Scientist: This site on a TNase-like domain-containing protein from Nocardioides mixes aromatic and aliphatic side chains with charged ones. How does a small helical binder cover the greasy parts while satisfying the charges?

The target is: MRLPLIRLSFATTLIAGTLVAGLTHHASTHPLVPVTHGFPVSASTQAAVAVAAVEPVRVDARVLWVQDGDTVVVRLPSGAVRYVRILGMDTPETIQGQHECGGSTASRRMKALLPRGTGIAMRADPDQPRIDRYHRLLRYVRRSSDRLDLSEAQLTRGLAEVYVYRNGTFEKRAAYEQVERSARLARLGIWGHC

The starting minibinder is: MSKEEEQKELYKILKFFLDFAYKAFKKKNKEDFKELLKMMYKMFSDPEGRKNLSESPDAKKLIFSYSKKFLKVIEKYFKKLR

The two are predicted to dock like this:
């Protein structure tokens, strides 16, 4: 017996999509080495320039797969599987009928950033629910290996908008809005192609 | 985590999604119903999720059971229409 009618219905709708080869994903050389601008920095006072080598943070979960550009499925140390909705940003929708410009790109980027088995650190926001009504964890997510903030990663490329649940507040709002603004001015991603 | 353990965890999640979607459908909560359908669709669209769930007899039985529940609600609704 085949999978449920709900899947077949959606699969029929989405299979109409094109097989445009995304062979343009060349590894961009983005150095992980910090770049300090317009200096020299005295060795005796270099503490003020604390752009340190990225240190691993704790691993709170491991990635099983990426659901879309702002949602990831993870395994906790307990063995439990949880959906994580990444705080502070919203990527375009990918489902046909609700498809939004840039959604496929945002999803592919998150998949490239978070392959299966990737360790992540997660943190709730004190002014946001810890779990939403669909039982997704609401967390800031950092990749453990280099502390990359996944919301900033999407916003920096213009692949997300800053998202505020019910007009609430969250700690990184100002920082994320600044990143979004820079991507918008540079016409990146959504801001240049939609 | 073993493949069997992962399937059990995904089964629990699928059961939660189906139960919530069914309750949303009965209450005519269109927003929640649509959101749960999207989440389930994406769950089956991912190759790893699809593989784990399609190989689970328990997941197949669960989906079939909820399909019958949805149909019963639809039938009652149409019996009340004239």
């Amino acid at each position: 017996m085949r999978l449920p009618l709900i899947r077949l219905s959606f699969a029929t709708t989405l299979i109409a999509g094109t097989l445009v080869a995304g062979l343009t994903h060349h590894a961009s050389t983005h150095p992980l080495v910090p770049v300090t601008h317009g200096f020299p920095v005295s060795a005796s006072t270099q503490a003020a320039v604390a752009v340190a080598a990225v240190e691993p943070v704790r691993v709170d979960a491991r990635v099983l797969w990426v659901q879309d550009g702002d949602t990831v499925v993870v395994r906790l140390p307990s063995g439990a599987v949880r959906y994580v909705r990444i705080l502070g940003m919203d990527t375009p929708e990918t489902i046909q009928g609700q498809h939004e410009c840039g959604g496929s790109t945002a999803s592919r980027r998150m998949k490239a950033l978070l392959p299966r088995g990737t360790g992540i650190a997660m943190r709730a926001d004190p002014d946001q629910p810890r779990i939403d009504r669909y039982h997704r964890l609401l967390r800031y997510v950092r990749r453990s290996s280099d502390r990359l903030d996944l919301s900033e990663a999407q916003l920096t490329r213009g692949l997300a908008e800053v998202y505020v649940y019910r007009n609430g507040t969250f700690e990184k709002r100002a920082a994320y809005e600044q990143v979004e603004r820079s991507a918008r001015l540079a016409r990146l991603g959504i801001w240049g192609h939609c | 985590m073993s493949k069997e353990e992962e399937q059990k965890e995904l089964y629990k999640i699928l059961k939660f999604f189906l139960d919530f979607a069914y309750k949303a459908f009965k209450k005519k909560n269109k927003e929640d119903f649509k959101e749960l359908l999207k989440m389930m669709y994406k769950m089956f669209s991912d190759p790893e999720g699809r593989k784990n769930l399609s190989e689970s007899p328990d997941a197949k039985k669960l989906i079939f059971s909820y399909s019958k529940k949805f149909l019963k609600v639809i039938e009652k609704y149409f019996k009340k229409l004239r």

Colleague: Its first two helices lie across the target's Trp65, Tyr83, Ile95 and Tyr134, with salt bridges alongside. All structures and outcomes here come from prediction and may not reflect real binding.

Scientist: Take binder phenylalanine 16 to glutamate, phenylalanine 20 to leucine, glycine 49 to alanine and arginine 50 to tyrosine. Both phenylalanines pack on target Tyr134, Phe16 also on His135; Gly49 grazes Trp65, and Arg50 has no steady partner. Does this mutant lose predicted affinity?

Colleague: No, it gains, and becomes the running best. In a shifted pose, Glu16 hydrogen-bonds to target His135, Leu20 covers Tyr134 and His135, Ala49 packs on Trp65, and Tyr50 on Arg7. A polar partner for histidine and a methyl against tryptophan plausibly help, but no single mutation can be credited.

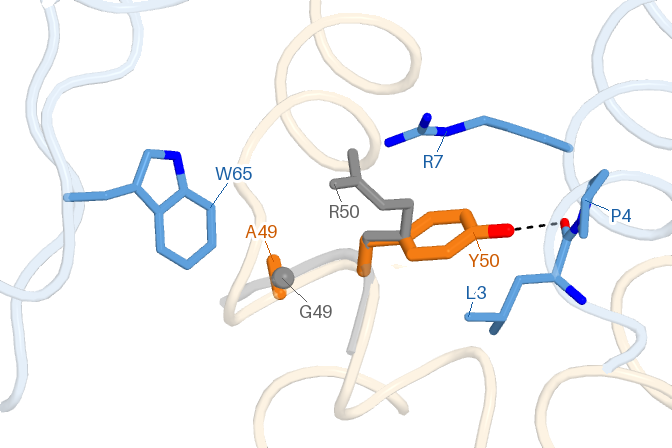
Arginine 50 to tyrosine and glycine 49 to alanine near target Arg7 and Trp65, with the old binder overlaid on the new pose, old side chains gray, new ones orange and target residues blue. Dashes in these pictures mark polar contacts in a single prediction; only those that persist from model to model count as bonds in the text.

Scientist: Consider leucine 18 to tyrosine, glutamate 31 to leucine, serine 67 to histidine and phenylalanine 70 to valine. The first three brush target Leu14, Tyr134 and Thr13 respectively; Phe70 packs on Thr18. Is weaker binding predicted than for the running best?

Colleague: Yes, it is predicted to be far weaker. This mutant cannot be placed reliably on the target. Shrinking Phe70 might remove supporting bulk, but there are no trustworthy contacts to check.

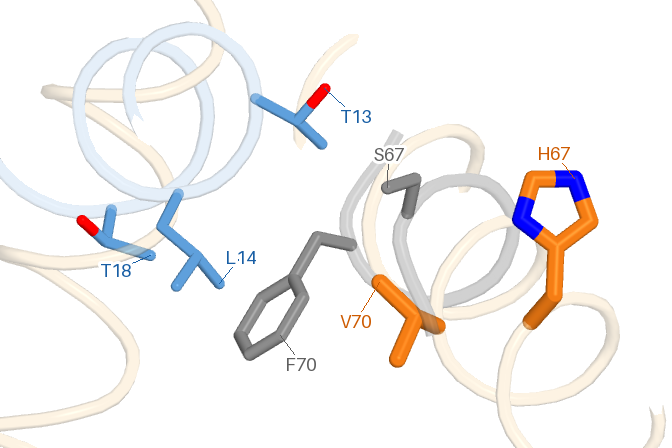
Serine 67 to histidine and phenylalanine 70 to valine, overlaid on the earlier pose near target Thr13, Leu14 and Thr18.

Scientist: Compare serine 67 to isoleucine plus isoleucine 74 to valine with the running best. Ser67 grazes target Thr13, and Ile74 holds no steady contact. Which is predicted to bind more tightly?

Colleague: They look equivalent, so the running best stands. Ile67 finds no lasting partner and Val74 only skims target Ala11, suggesting little is at stake.

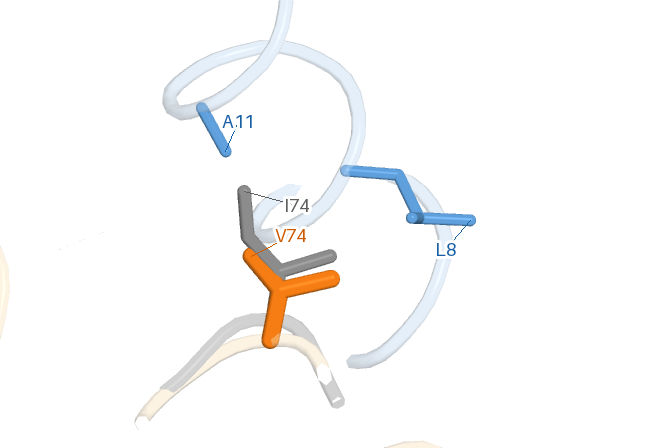
Isoleucine 74 to valine near target Leu8 and Ala11, with the old binder overlaid on the new pose.

Scientist: Take glutamate 9 to tyrosine, phenylalanine 17 to tryptophan, methionine 43 to leucine and alanine 49 to proline. Glu9 packs on target Ala80 and Val81, hydrogen-bonding to the latter's backbone. Phe17 rests on Tyr83, and Met43 and Ala49 on Trp65. Is predicted affinity lost?

Colleague: Yes. Trp17 and Pro49 keep their partners, but Tyr9 loses the hydrogen bond, and binder Leu43 and Asp46 are off target Trp65. Thinner coverage of that ring may contribute, as may proline straining a helix.

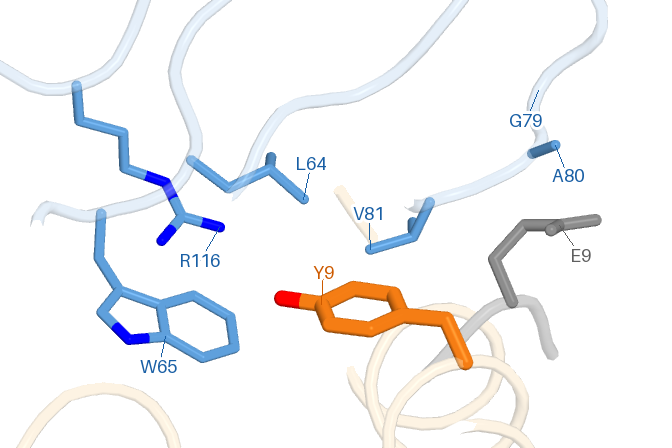
Glutamate 9 to tyrosine near target Gly79, Ala80 and Val81.

Scientist: What about leucine 20 to asparagine with serine 67 to leucine? Leu20 covers target Tyr134 and His135, while Ser67 brushes Thr13. Is poorer binding expected?

Colleague: Yes, it is expected to be much poorer. Asn20 only grazes His135, and Leu67 has no stable contact. A short polar amide probably covers those rings badly, though the second mutation clouds the attribution.

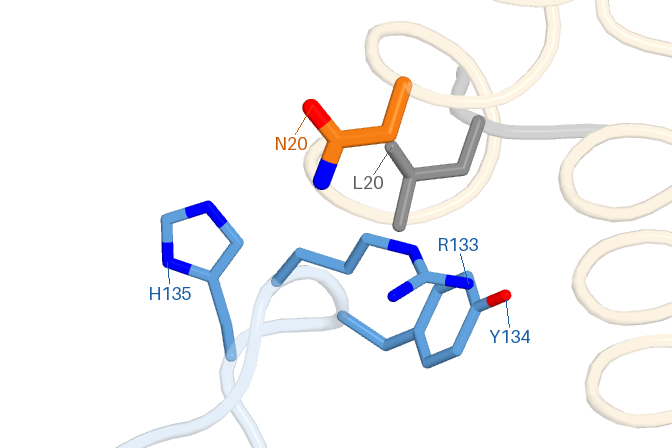
Leucine 20 to asparagine beside target Arg133, Tyr134 and His135.

Scientist: Set leucine 20 to isoleucine plus glutamate 35 to tryptophan against the running best. Both original residues pack on target Tyr134, and Leu20 on His135 too. Which has the tighter predicted binding?

Colleague: The running best, by far. Ile20 keeps His135 but loses Tyr134, which Trp35 still touches. Hydrophobicity alone seems insufficient: isoleucine's branching may fit poorly, or tryptophan may crowd the loop.

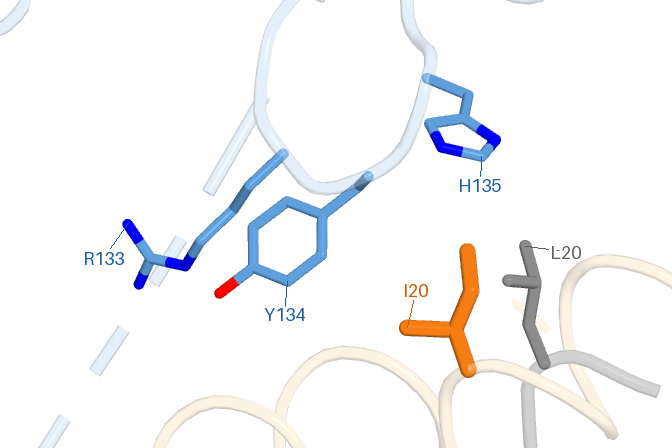
Leucine 20 to isoleucine beside target Arg133, Tyr134 and His135.

Scientist: Take leucine 36 to phenylalanine and methionine 40 to phenylalanine. Leu36 sits on target Tyr134, and Met40 skims Leu14. Does modelled affinity fall?

Colleague: Yes, sharply. Phe36 retains Tyr134 and Phe40 reaches target Leu19, but binder Leu20 loses Tyr134, and Glu9 loses Ala80 and its bond to Val81. The added bulk appears to displace the first helix.

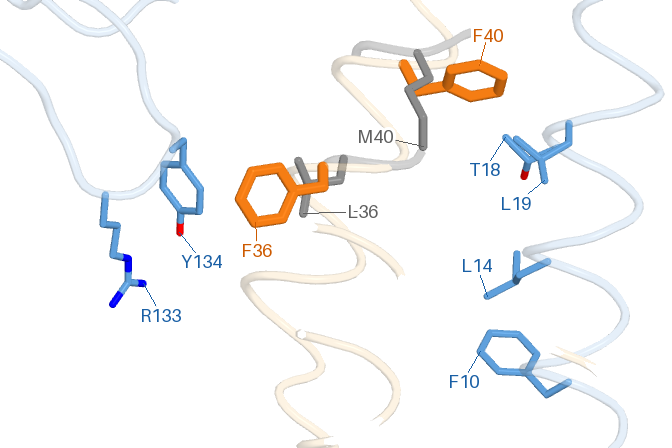
Leucine 36 and methionine 40, each to phenylalanine, near target Leu14, Leu19 and Tyr134.

Scientist: Pair methionine 40 to phenylalanine with glutamate 9 to arginine instead. Met40 brushes target Leu14, and Glu9 lies against Ala80 and Val81. Is this mutant predicted to bind less well than the running best?

Colleague: Yes, far weaker binding is predicted, with no dependable pose. Phe40 is suspect, being shared with the previous mutant, but a positive charge near target Arg116 could also be unfavorable.

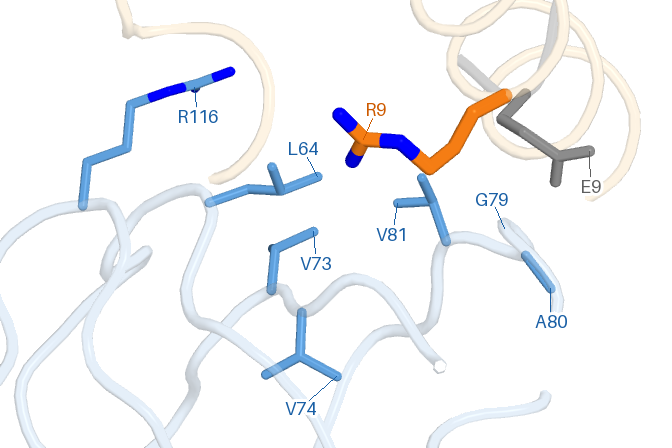
Glutamate 9 to arginine, overlaid on the earlier pose near target Ala80, Val81 and Arg116.

Scientist: Compare isoleucine 13 to leucine plus phenylalanine 25 to tyrosine with the running best. Ile13 packs on target Val81 and Tyr83; Phe25 has no steady partner. Which is predicted to bind more tightly?

Colleague: The mutant, which becomes the running best. Leu13 keeps only Tyr83, and Tyr25 stays off the target. As the pose shifts, binder Met43 gains Tyr83 and a backbone hydrogen bond with target Gln67, while Glu9 loses its bond to Val81. Leucine's shape may let the helices settle better, though Tyr25 could act indirectly.

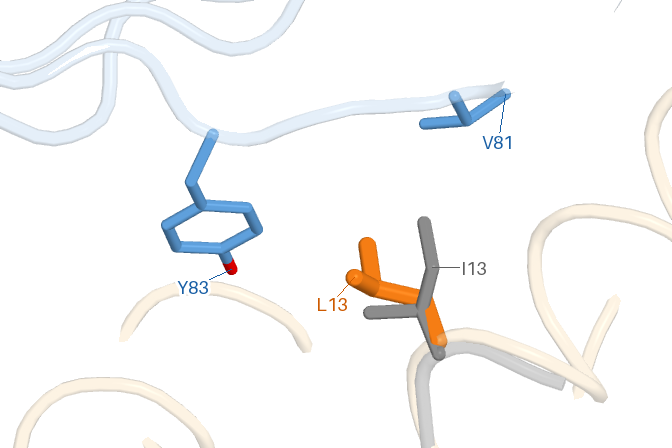
Isoleucine 13 to leucine near target Val81 and Tyr83, with the old binder overlaid on the new pose.

Scientist: Take phenylalanine 64 to tyrosine and serine 67 to isoleucine. Neither binder residue now contacts the target steadily. Is predicted affinity lost?

Colleague: Yes. Tyr64 remains unengaged and Ile67 just brushes target Phe10. The pose moves, but these contacts don't explain the decline.

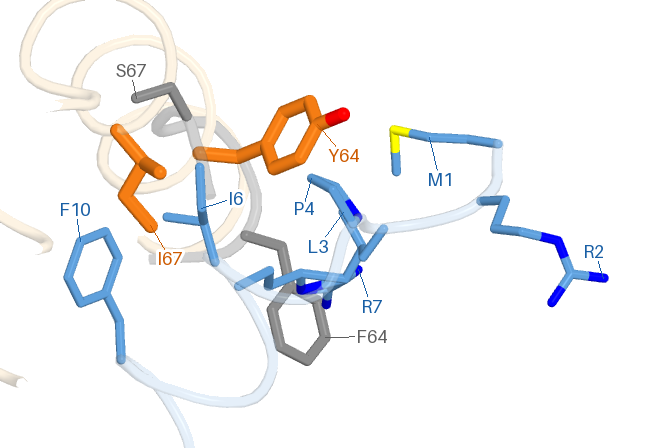
Phenylalanine 64 to tyrosine and serine 67 to isoleucine near target Leu3, Arg7 and Phe10.

Scientist: Consider methionine 43 to phenylalanine with asparagine 52 to glutamate. Met43 spans target Trp65 and Tyr83 and has that bond with Gln67; Asn52 has no regular partner. Is this mutant expected to bind less well?

Colleague: Yes, weaker binding is predicted. Phe43 keeps both rings but loses the hydrogen bond, and Glu52 gains nothing. A rigid ring might reposition the backbone, though the new charge could matter too.

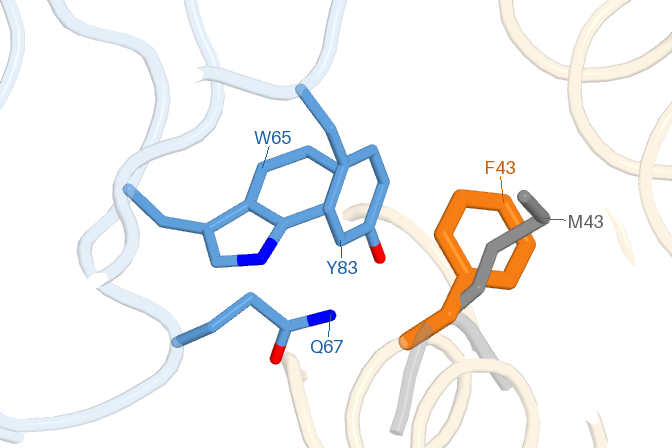
Methionine 43 to phenylalanine among target Trp65, Gln67 and Tyr83.

Scientist: Weigh tyrosine 41 to phenylalanine plus arginine 82 to glutamine against the running best. Tyr41 packs on target Ile95, and Arg82 grazes Gln96. Which binds more tightly in the prediction?

Colleague: The running best. Phe41 only skims Ile95, Gln82 loses touch, and binder Met43 drops its bond with target Gln67. Tyrosine's hydroxyl may help position the ring.

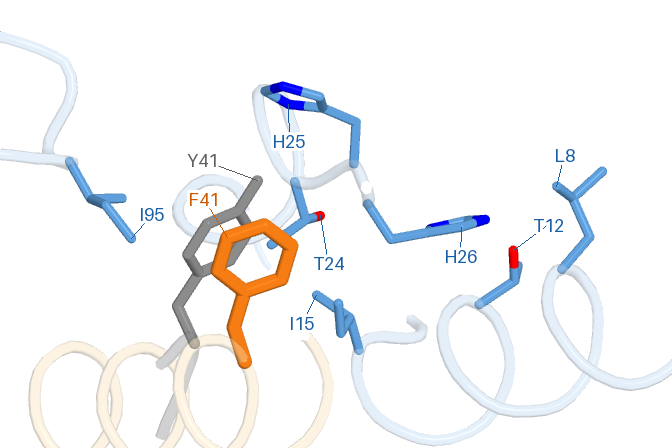
Tyrosine 41 to phenylalanine near target Ile95, Thr12 and Ile15.

Scientist: And tyrosine 41 to leucine with phenylalanine 64 to tyrosine? Tyr41 rests on target Ile95, while Phe64 has no steady contact. Does computed affinity drop?

Colleague: It does. Neither new residue holds the target. Losing Ile95 fits the previous result, but Tyr64 also appeared in another mutant predicted to be weaker, so either could be responsible.

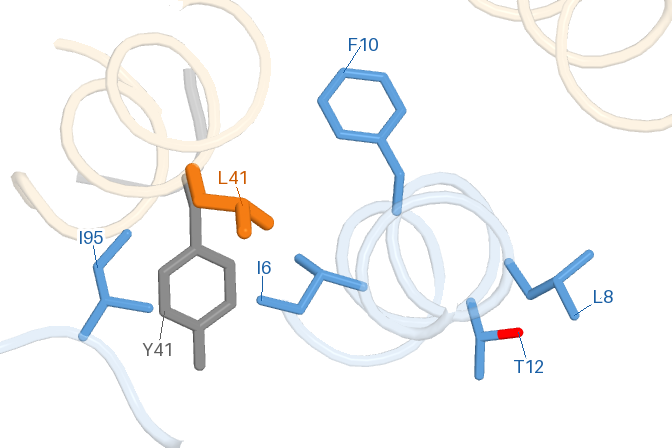
Tyrosine 41 to leucine near target Ile95, Leu8 and Thr12.

Scientist: Combine methionine 43 to phenylalanine with aspartate 46 to glutamine. Both original residues touch target Trp65, and Met43 also meets Tyr83 and Gln67. Is poorer binding predicted?

Colleague: No, comparable binding is expected, and the running best stays. Phe43 keeps both rings and Gln46 keeps Trp65. Binder Met39 and Phe43 lack the backbone bonds to target Gln67, but Lys42 gains one, perhaps compensating. Phenylalanine's effect here seems to depend on its companions.

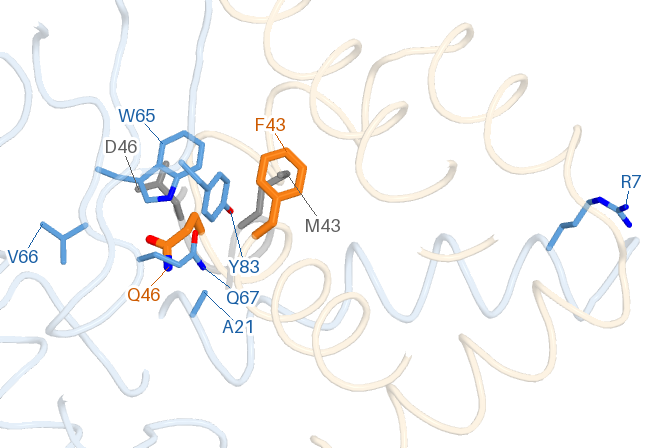
Methionine 43 to phenylalanine and aspartate 46 to glutamine near target Trp65, Gln67 and Tyr83.

Scientist: Take glutamate 6 to aspartate, leucine 13 to proline, lysine 72 to leucine and lysine 80 to phenylalanine. Glu6 forms salt bridges with target Arg75 and Arg116, Leu13 packs on Tyr83, Lys72 has no steady partner, and Lys80 brushes Gln96. Is this or the running best predicted to bind more tightly?

Colleague: The running best, by a wide margin. Shorter Asp6 reaches only Arg75, although binder Asp46 picks up Arg116. Pro13 touches target Val81 and Tyr83, Leu72 meets Ile6, and Phe80 grazes Gln96 and Gln98. Proline, lacking a backbone NH, may disrupt the first helix enough to outweigh these additions.

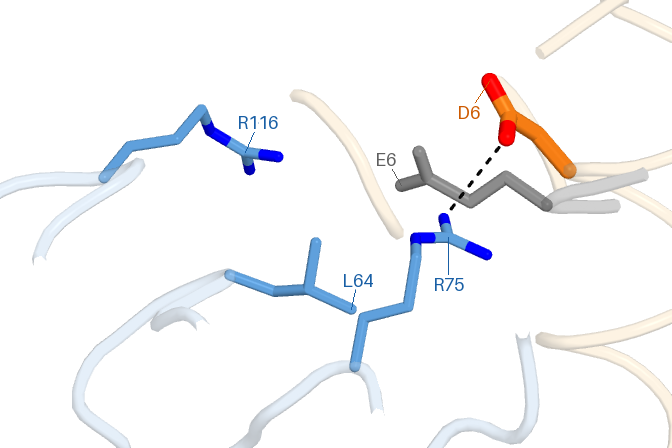
Glutamate 6 to aspartate near target Leu64, Arg75 and Arg116.

Scientist: Consider glutamate 16 to leucine, phenylalanine 17 to lysine, aspartate 46 to glutamine and glutamate 75 to asparagine. Glu16 hydrogen-bonds to target His135, Phe17 packs on Tyr83, Asp46 on Trp65, and Glu75 has no lasting contact. Is predicted affinity lost?

Colleague: No, it is preserved, without displacing the running best. Leu16, Lys17 and Gln46 keep those packing partners, and Asn75 meets target Ser9. The His135 hydrogen bond disappears, but Lys17 bonds to the backbone of Tyr134, possibly offsetting it.

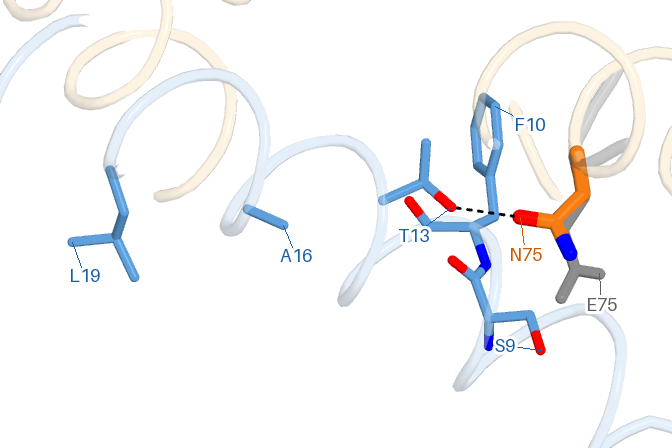
Glutamate 75 to asparagine near target Ser9, Phe10 and Thr13.

Scientist: Take leucine 20 to glutamine, phenylalanine 44 to tyrosine, lysine 68 to isoleucine and arginine 82 to histidine. Leu20 covers target Tyr134 and His135, Phe44 grazes Arg7, Lys68 has no steady partner, and Arg82 brushes Gln96. Is this mutant expected to bind less well than the running best?

Colleague: Yes, weaker binding is predicted. Gln20 keeps only Tyr134, Tyr44 skims target Ala21 and Gly22, and Ile68 and His82 make no stable contact. Like asparagine and isoleucine, glutamine fails to span both rings, a plausible common cause.

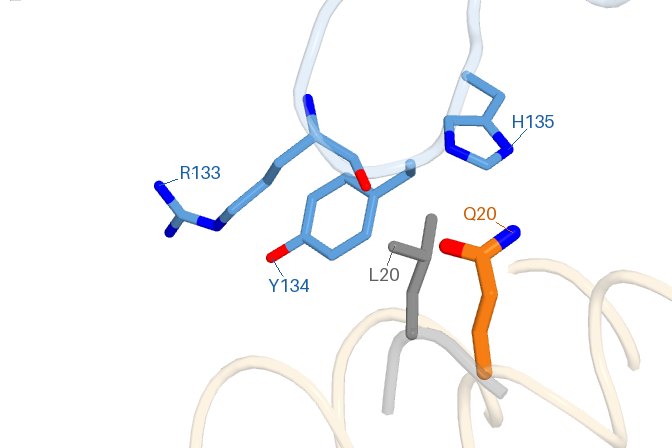
Leucine 20 to glutamine beside target Arg133, Tyr134 and His135.

Scientist: Which design comes out best overall?

Colleague: The one carrying Leu13, Glu16, Leu20, Tyr25, Ala49 and Tyr50. It has a confidently modelled interface and is predicted to bind far better than the start.

Its sequence is: MSKEEEQKELYKLLKEFLDLAYKAYKKKNKEDFKELLKMMYKMFSDPEAYKNLSESPDAKKLIFSYSKKFLKVIEKYFKKLR

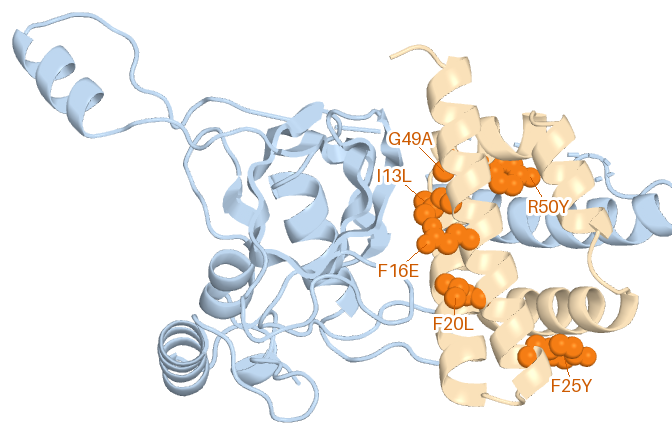
The final complex, with the target pale blue, the binder pale orange and side chains differing from the start as orange spheres.

Scientist: So what does this target want from a binder?

Colleague: The predictions favor well-fitted cover for its aromatic rings. Binder Leu20 spans target Tyr134 and His135, supported by Leu36 on the tyrosine and Glu16 on the histidine. Leu13, Phe17 and Met39 cover target Tyr83, while Leu10, Met43 and Ala49 cover Trp65, and Tyr41 holds Ile95. Around these, binder Glu6, Glu31 and Asp32 pair with target arginines, and Lys38 and Lys42 with target carboxylates. Positions 16, 17, 43 and 46 allow alternatives in some combinations.

The predictions disfavor polar or beta-branched residues at 20, extra bulk at 36 and 40, replacing Tyr41, and proline within helices. Those mutations all came with others, so each warning is an inference.